# Reading substitutions in a minibinder for a Thiothrix thioredoxin

The surface this binder covers combines greasy helical patches with loops and scattered acidic side chains. It belongs to the target, a thiol-disulfide isomerase or thioredoxin from Thiothrix.

Target sequence: MNASLNKLPHTQSHRLSHTLSKLCLSVIATGLLSLSLTAQAMTDLQGKPVELLEYVGKGKWTIFEIWASDCPYCPDAILYMRDFKHRYPQADLYGISLDGDNGYTRGRQAAQRFIQKHRVNFPTLMSDTVELDKFLLDQGEEALIGTPALMIYNPKGELVGVESGAIIAQDVIDFIQNKQSN

Starting 68-residue binder: MELEVSDDFIASPLAIKTKVIDGKEREVTIFRLRKPGDNILIVLYVDGDDIWEARANGNKIELYKIAR

Computed backbone of the complex, before any changes:
């Protein structure tokens, strides 16, 4: 059974019903596509835009724990990263919630409930899967294949690890210490 | 490019990249398939009628050809 990819023509083009200049529409369509891409921005939990790269490269290791509120293994990953924060306080630790997949208002609410329920004790940013995928691909990595996941930045701000799964604190510490020795 | 998917999935194009697949350089379109309301995340690499799914195998990403 085939189901088409639903790229429906949207219904709000009332100006297309009677008077139309193809030249003007071409220019407008190109501009609108560019705006659409820039409007897809990572935010904090209040909806304020943030830039991920401003969080890294400050002479400290920086870890992002990627999670979603409906992810079955993400509660375990939170437990492990709470342990990591306690055992390795010299690194910066942030969460990235992908609950933006469900819309920003509802997604922030779901993320806040997860944070309270699982006692997330590190700052959490909001994104969605497509935006994070595009970010990773732009960094020369692969798109996500699941949650939870870690992004590991060295003190110079270079992405040196993308790890899928719930990673225990000792493994993250060992990774950091191995990179420092070698 | 239009990808046929079940009604339960949304396909989003991510990038166009050159990849070596089965020893052959290909220009592929990378798609994210997402099932709304679920934590199912699928990545497809598409070159015309040829489709591969990306899967983790340890710390490597492997491409698995999808039969049509």
């Amino acid at each position: 059974m085939n189901a088409s990819l639903n790229k429906l023509p949207h219904t709000q083009s009332h100006r297309l019903s009677h008077t139309l200049s193809k030249l003007c529409l071409s220019v407008i369509a190109t501009g609108l596509l560019s705006l659409s891409l820039t409007a897809q921005a990572m935010t904090d939990l209040q909806g304020k835009p943030v830039e991920l790269l401003e969080y890294v490269g400050k002479g400290k290791w920086t870890i992002f724990e990627i999670w979603a509120s409906d992810c079955p293994y993400c509660p375990d990953a939170i437990l492990y990263m709470r342990d990591f924060k306690h055992r390795y306080p010299q690194a910066d630790l942030y969460g990235i919630s992908l609950d933006g997949d469900n819309g920003y208002t509802r997604g922030r609410q779901a993320a806040q409930r997860f944070i309270q329920k699982h006692r997330v004790n590190f700052p959490t940013l909001m994104s969605d899967t497509v935006e994070l995928d595009k970010f990773l691909l732009d960094q020369g990595e692969e798109a996500l294949i699941g949650t939870p996941a870690l992004m590991i930045y060295n003190p110079k701000g270079e992405l040196v690890g993308v790890e899928s799964g719930a990673i225990i604190a000792q493994d993250v510490i060992d990774f950091i210490q191995n990179k420092q020795s070698n | 490019m239009e990808l046929e998917v079940s009604d339960d999935f949304i396909a989003s194009p991510l990038a166009i990249k050159t990849k070596v697949i089965d020893g052959k350089e290909r220009e592929v379109t990378i798609f994210r398939l997402r099932k709304p309301g679920d934590n199912i995340l699928i990545v497809l690499y598409v070159d015309g009628d040829d489709i591969w799914e990306a899967r983790a195998n340890g710390n490597k990403i492997e491409l698995y050809k999808i039969a049509r």

Every structure and binding outcome here is computed rather than measured. Each round makes substitutions in the best binder so far, called the parent sequence.

## Round 1: alanine 11 to valine

Binder Ala11, in the first strand, has no lasting contact with the target. Does valine improve the predicted affinity?

Prediction: Yes, modelled affinity improves greatly, and this becomes the parent sequence.

Val11 makes no lasting contact either, so its effect is probably indirect. The binder shifts: its Asn39 meets target Pro72, while its Arg32 and Ala56 leave target Val130 and Ile145, respectively.

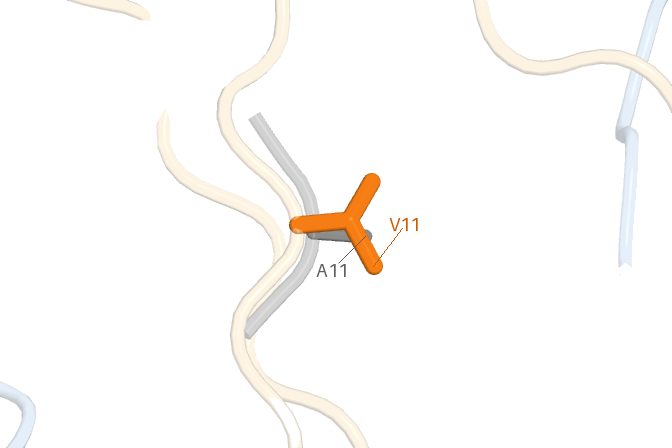
Alanine 11 to valine, with the old side chain gray and the new orange; target residues, blue elsewhere, are too distant to appear. Dashes in these pictures mark polar contacts in a single prediction; the text counts only contacts that most of the models share.

## Round 2: valine 5 to aspartate, isoleucine 16 to threonine, aspartate 38 to alanine

Binder loop residues Val5 and Asp38 graze target Leu23 and Asp70, respectively; first-strand Ile16 has no steady partner. Is the expected result a stronger binder, a weaker binder, or no change?

Prediction: A stronger binder in the model, and all three substitutions carry forward.

None of the new residues holds the target, but the pose moves and binder Arg32 regains target Val130. Removing a negative charge near target Asp70 may help, though no substitution is tested alone.

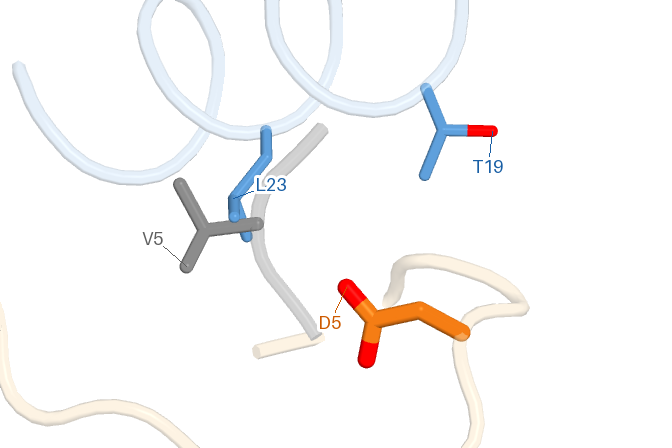
Valine 5 to aspartate, with target Thr19 and Leu23.

## Round 3: phenylalanine 9 to leucine, phenylalanine 31 to tryptophan, arginine 32 to tryptophan

Binder loop residue Phe9 has no steady partner. In the second strand, Phe31 rests against target Ile28, while Arg32 lies against target Thr129 and Val130, forms a salt bridge with Asp133 and hydrogen-bonds to the Leu144 backbone. How would you describe the impact on predicted binding?

Prediction: Strongly negative, most likely. The parent sequence stays.

No reliable pose emerges. Tryptophan cannot replace arginine's salt bridge, a plausible cause, although the other substitutions may contribute.

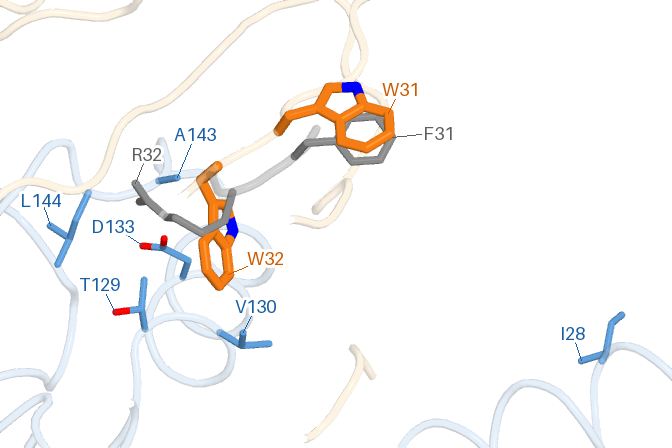
Arginine 32 and phenylalanine 31 to tryptophan, with target Ile28, Thr129, Val130, Asp133 and Leu144.

## Round 4: methionine 1 to valine, isoleucine 42 to alanine, tyrosine 45 to phenylalanine

In the binder's third strand, Tyr45 hydrogen-bonds to target Glu142; nearby Ile42 and terminal Met1 lack steady contacts. Does this variant outperform the parent sequence in modelled binding?

Prediction: No, it is expected to underperform badly and is dropped.

Phe45 only brushes target Glu142, and Val1 and Ala42 find no partners. As the binder shifts, its Ser12 meets target Val130 and its Asn39 leaves target Pro72. Losing the tyrosine hydroxyl may explain part of the decline.

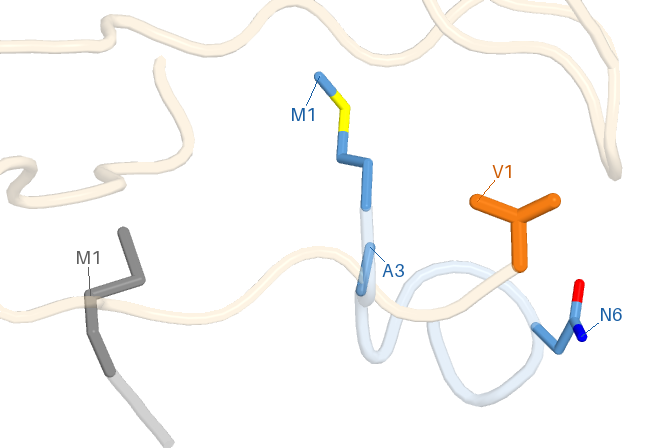
Methionine 1 to valine, with the target's own Met1, Ala3 and Asn6.

## Round 5: alanine 54 to leucine, alanine 67 to glutamate

Binder Ala54, in the fourth strand, just reaches target Ile145; loop residue Ala67 has no steady contact. Quick check: gain, loss, or wash?

Prediction: A computed gain, and both substitutions join the parent sequence.

Leu54 settles against target Glu142 and Ile145, while Glu67 stays unengaged. In the shifted pose, binder Phe31 meets target Val27 and binder Leu41 leaves target Thr129. Leucine plausibly fills space that alanine leaves empty, though its contribution is not isolated.

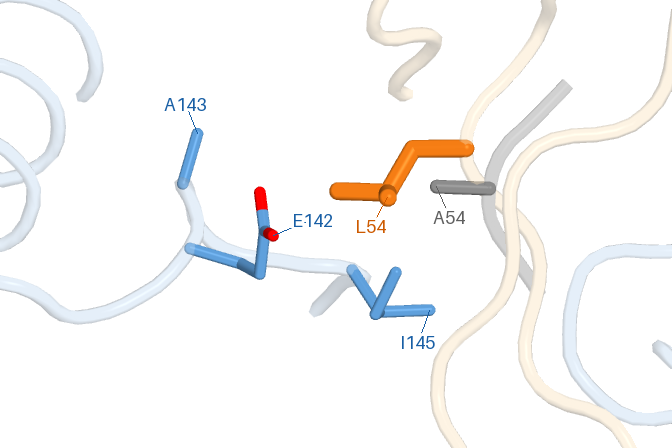
Alanine 54 to leucine, with target Glu142, Ala143 and Ile145.

## Round 6: arginine 55 to leucine

Binder Arg55, in the fourth strand, skims target Ile145. Could leucine weaken the modelled interaction?

Prediction: Unlikely; it is expected to stay similar, so the parent sequence stands.

Despite a shift in pose, Leu55 skims the same residue, suggesting that the charge here matters little.

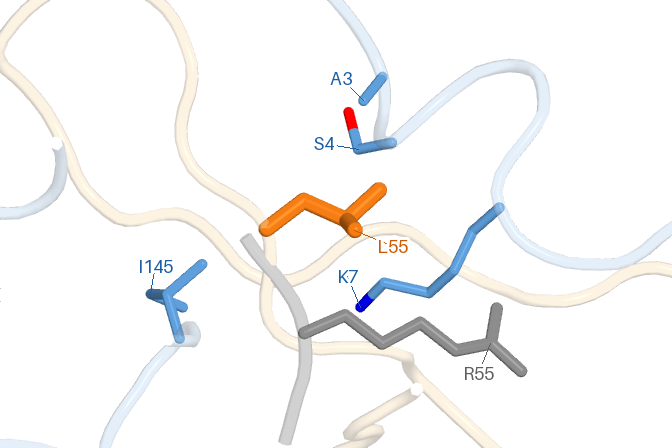
Arginine 55 to leucine, with target Ala3, Ser4, Lys7 and Ile145.

## Round 7: lysine 17 to alanine, asparagine 57 to serine

Binder Lys17, in the first strand, lightly touches target Leu137; fourth-strand Asn57 has no steady partner. Can you tell whether these substitutions improve predicted affinity?

Prediction: They do not; computed affinity drops sharply, and neither is kept.

The pose shifts, yet Ala17 retains the light touch and Ser57 remains unengaged. These contacts do not explain the loss.

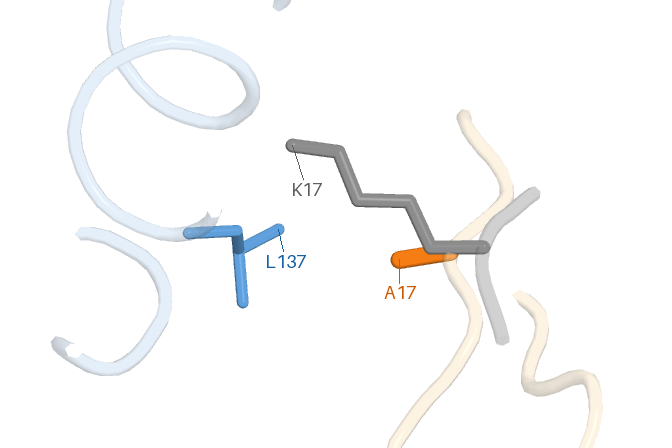
Lysine 17 to alanine, with target Leu137.

## Round 8: lysine 17 to valine

Binder Lys17, at the edge of target Leu137, now changes alone. Which bin fits: stronger binder, weaker binder, or no change?

Prediction: A weaker binder in the model, so lysine stays.

Val17 has no lasting target contact. Both replacements tried here remove a positive charge, so attraction to this acidic region may matter, although no salt bridge appears.

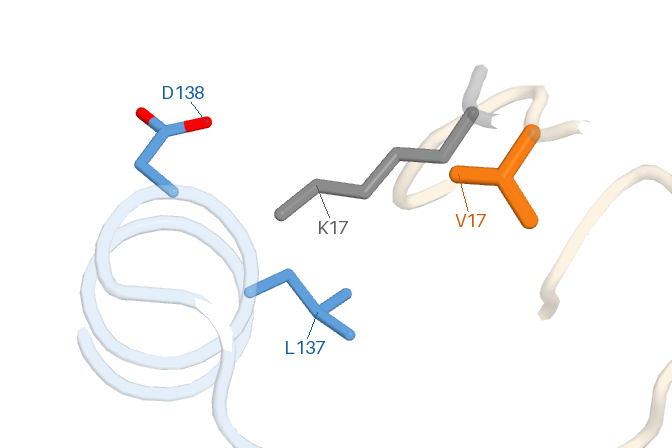
Lysine 17 to valine, with target Leu137 and Asp138.

## Round 9: leucine 33 to methionine, leucine 44 to isoleucine, isoleucine 51 to threonine

These binder residues, on three strands, face one target helix: Leu33 grazes its Leu23, Leu44 presses against its Leu20, and Ile51 against its Cys24. What impact on binding would you expect?

Prediction: Very negative, most likely, and the variant is set aside.

The binder can no longer be placed reliably. Altered branching and a polar threonine may spoil the hydrophobic fit, but the effects cannot be separated.

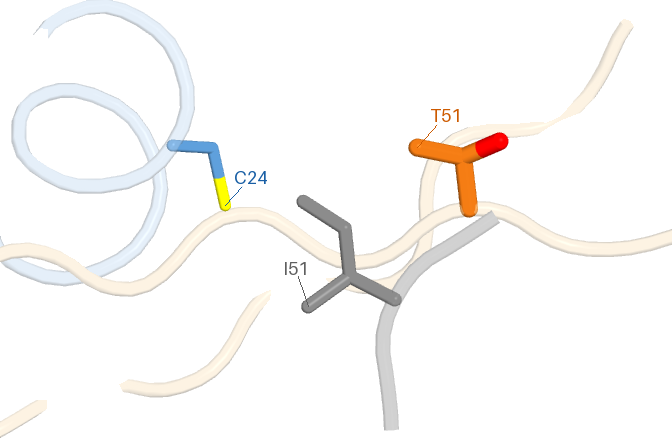
Isoleucine 51 to threonine, with target Cys24.

## Round 10: leucine 14 to methionine, isoleucine 30 to methionine, arginine 55 to lysine

The binder's first-strand Leu14 nestles among target Val130, Asp133 and Leu137. Its second-strand Ile30 also meets Leu137, and its Arg55 skims target Ile145. Does this variant beat the parent sequence at predicted binding?

Prediction: No, it is expected to fall far short and is discarded.

No trustworthy pose results. Since position 55 tolerates leucine, suspicion falls on the flexible methionines, which may fit this helix less snugly than branched side chains.

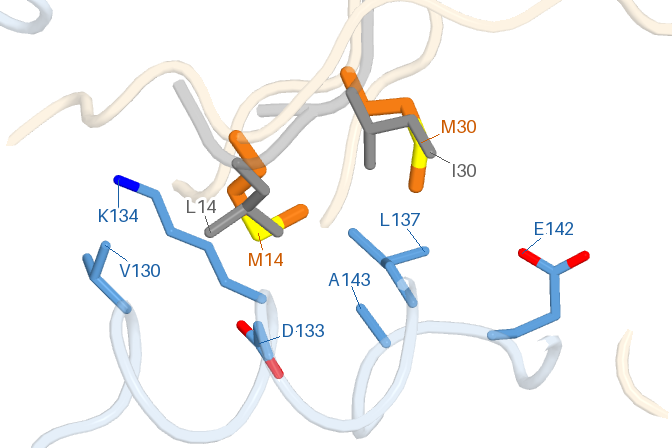
Leucine 14 and isoleucine 30 to methionine, with target Val130, Asp133, Lys134 and Leu137.

## Round 11: tyrosine 64 to isoleucine

Binder Tyr64, in the fifth strand, has no regular target partner. Gain, loss, or wash?

Prediction: A computed wash, leaving the parent sequence unchanged.

The pose moves, but Ile64 is equally unengaged, consistent with a position outside the interface.

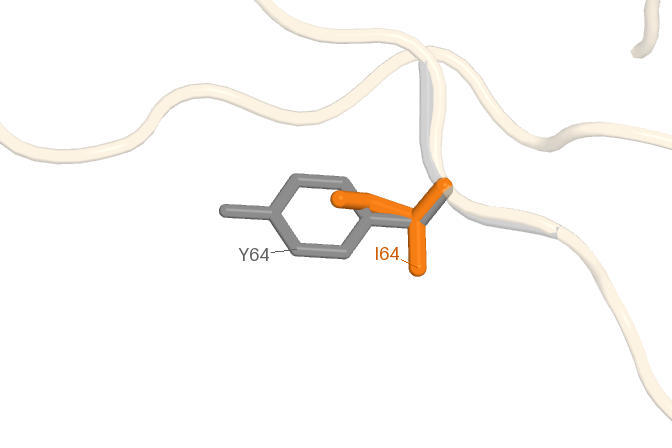
Tyrosine 64 to isoleucine, with no target residue near enough to draw.

## Round 12: phenylalanine 9 to methionine, asparagine 57 to tyrosine

In the current parent sequence, Phe9 leans on target Thr19, while binder Asn57 remains unengaged. Could these substitutions weaken the predicted interaction?

Prediction: Yes, they likely weaken it, and neither carries forward.

The binder shifts, and neither new residue holds the target. Losing the aromatic ring's packing is a possible cause, though position 57 may also matter.

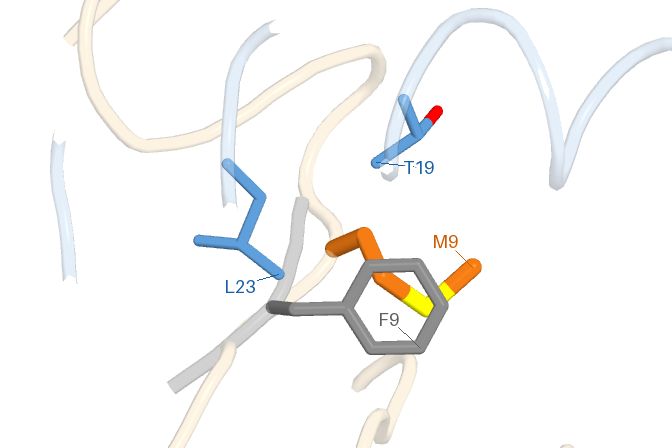
Phenylalanine 9 to methionine, with target Thr19 and Leu23.

## Round 13: asparagine 39 to glycine, leucine 54 to valine

Binder loop residue Asn39 rests on target Pro72, and binder Leu54 on target Glu142 and Ile145. Do the smaller residues improve predicted affinity?

Prediction: No, modelled affinity drops, and the parent sequence stays.

Both positions lose their contacts, probably for lack of reach. The shifted binder brings Ser12 to target Val130 and Ala56 to target Ile145, and its Asn59 hydrogen-bonds to target Glu163, apparently without making up the difference.

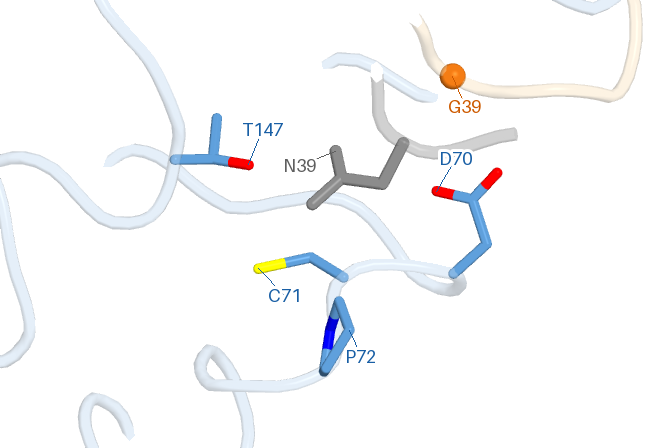
Asparagine 39 to glycine, with target Asp70, Cys71, Pro72 and Thr147.

## Round 14: leucine 14 to tyrosine, alanine 15 to methionine, arginine 34 to histidine

Binder Leu14 sits against target Val130, Asp133 and Leu137, and binder Ala15 grazes that Leu137. Second-strand Arg34 grips target Asp101 through packing, a salt bridge and a hydrogen bond to its backbone. Stronger binder, weaker binder, or no change?

Prediction: A much weaker binder in the model, so nothing is kept.

No dependable pose is found. Bulkier residues may crowd the target helix, and the shorter, mostly neutral histidine probably cannot maintain the salt bridge.

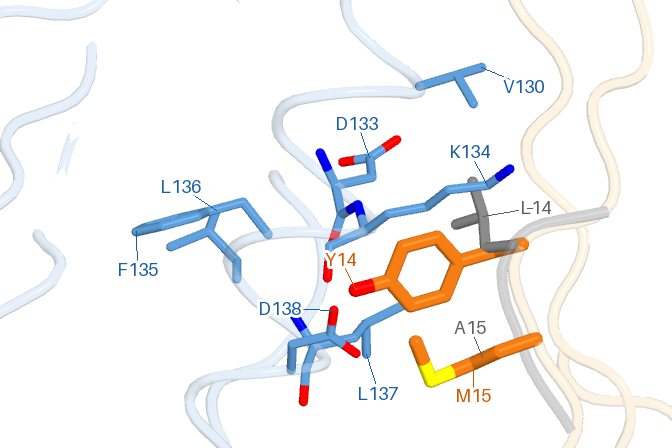
Leucine 14 to tyrosine and alanine 15 to methionine, with target Val130 and Asp133 through Asp138.

## Round 15: asparagine 39 to histidine

Binder Asn39, resting on target Pro72, now changes alone. How would you describe the effect on predicted binding?

Prediction: Negligible, most likely, so asparagine stays.

His39 hydrogen-bonds to target Asp70 and Thr147 and lies against Asp70, Cys71 and Pro72. However, the pose shifts and binder Phe31 leaves target Val27, which may cancel the local gains.

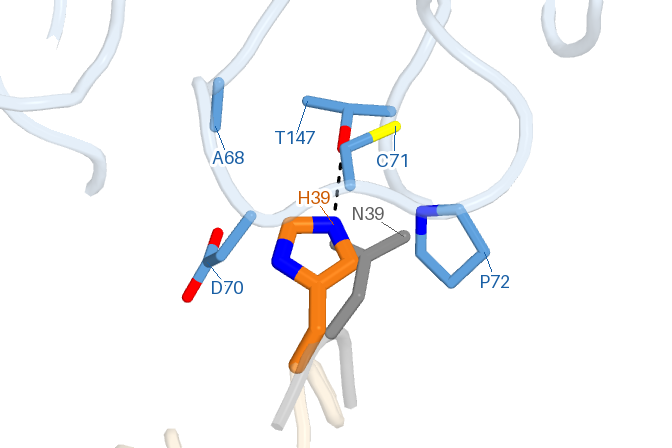
Asparagine 39 to histidine, with target Asp70, Cys71, Pro72 and Thr147.

## Round 16: isoleucine 42 to valine

Binder Ile42 now sits against target Leu16. Does the valine variant outperform the parent sequence in modelled binding?

Prediction: No, they are expected to perform alike, and isoleucine stays.

Val42, one carbon smaller, loses that contact, which therefore seems to contribute little.

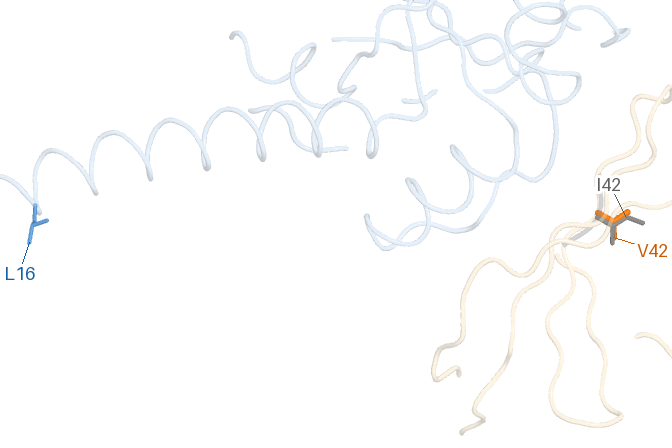
Isoleucine 42 to valine, with target Leu16.

## What this target wants from a binder

The best design comes from round 5, includes the substitutions of rounds 1 and 2, and is predicted to bind far better than the start.

Final sequence: MELEDSDDFIVSPLATKTKVIDGKEREVTIFRLRKPGANILIVLYVDGDDIWELRANGNKIELYKIER

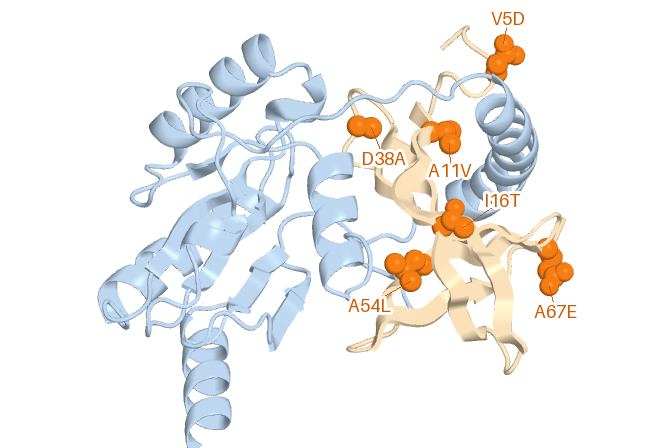
The final complex, with the target pale blue, the binder pale orange and side chains that differ from the start as orange spheres.

The predictions favor charged and hydrogen-bonding partners for the target's acids: binder Arg32 for Asp133, Arg34 for Asp101, and Lys19 and Tyr45 for Glu142. Binder Lys19 is never varied, while Lys17 appears worth keeping despite its faint contact.

They also favor branched hydrophobic side chains: binder Leu14 and Ile30 around target Leu137, binder Leu54 and Ile61 at target Ile145, and binder Leu44 and Ile51 at target Leu20 and Cys24. Along that last helix, binder Phe9 covers target Thr19, and binder Val11 and Phe31 end up against target Val27. Binder position 39 accepts asparagine or histidine beside target Pro72.

The predictions disfavor variants that remove the salt-bridging arginines or the Tyr45 hydroxyl, shrink positions 39 and 54 together, or reshape the main hydrophobic contacts. Most of that evidence comes from grouped substitutions, so it supports preserving these patches more firmly than it singles out any one residue.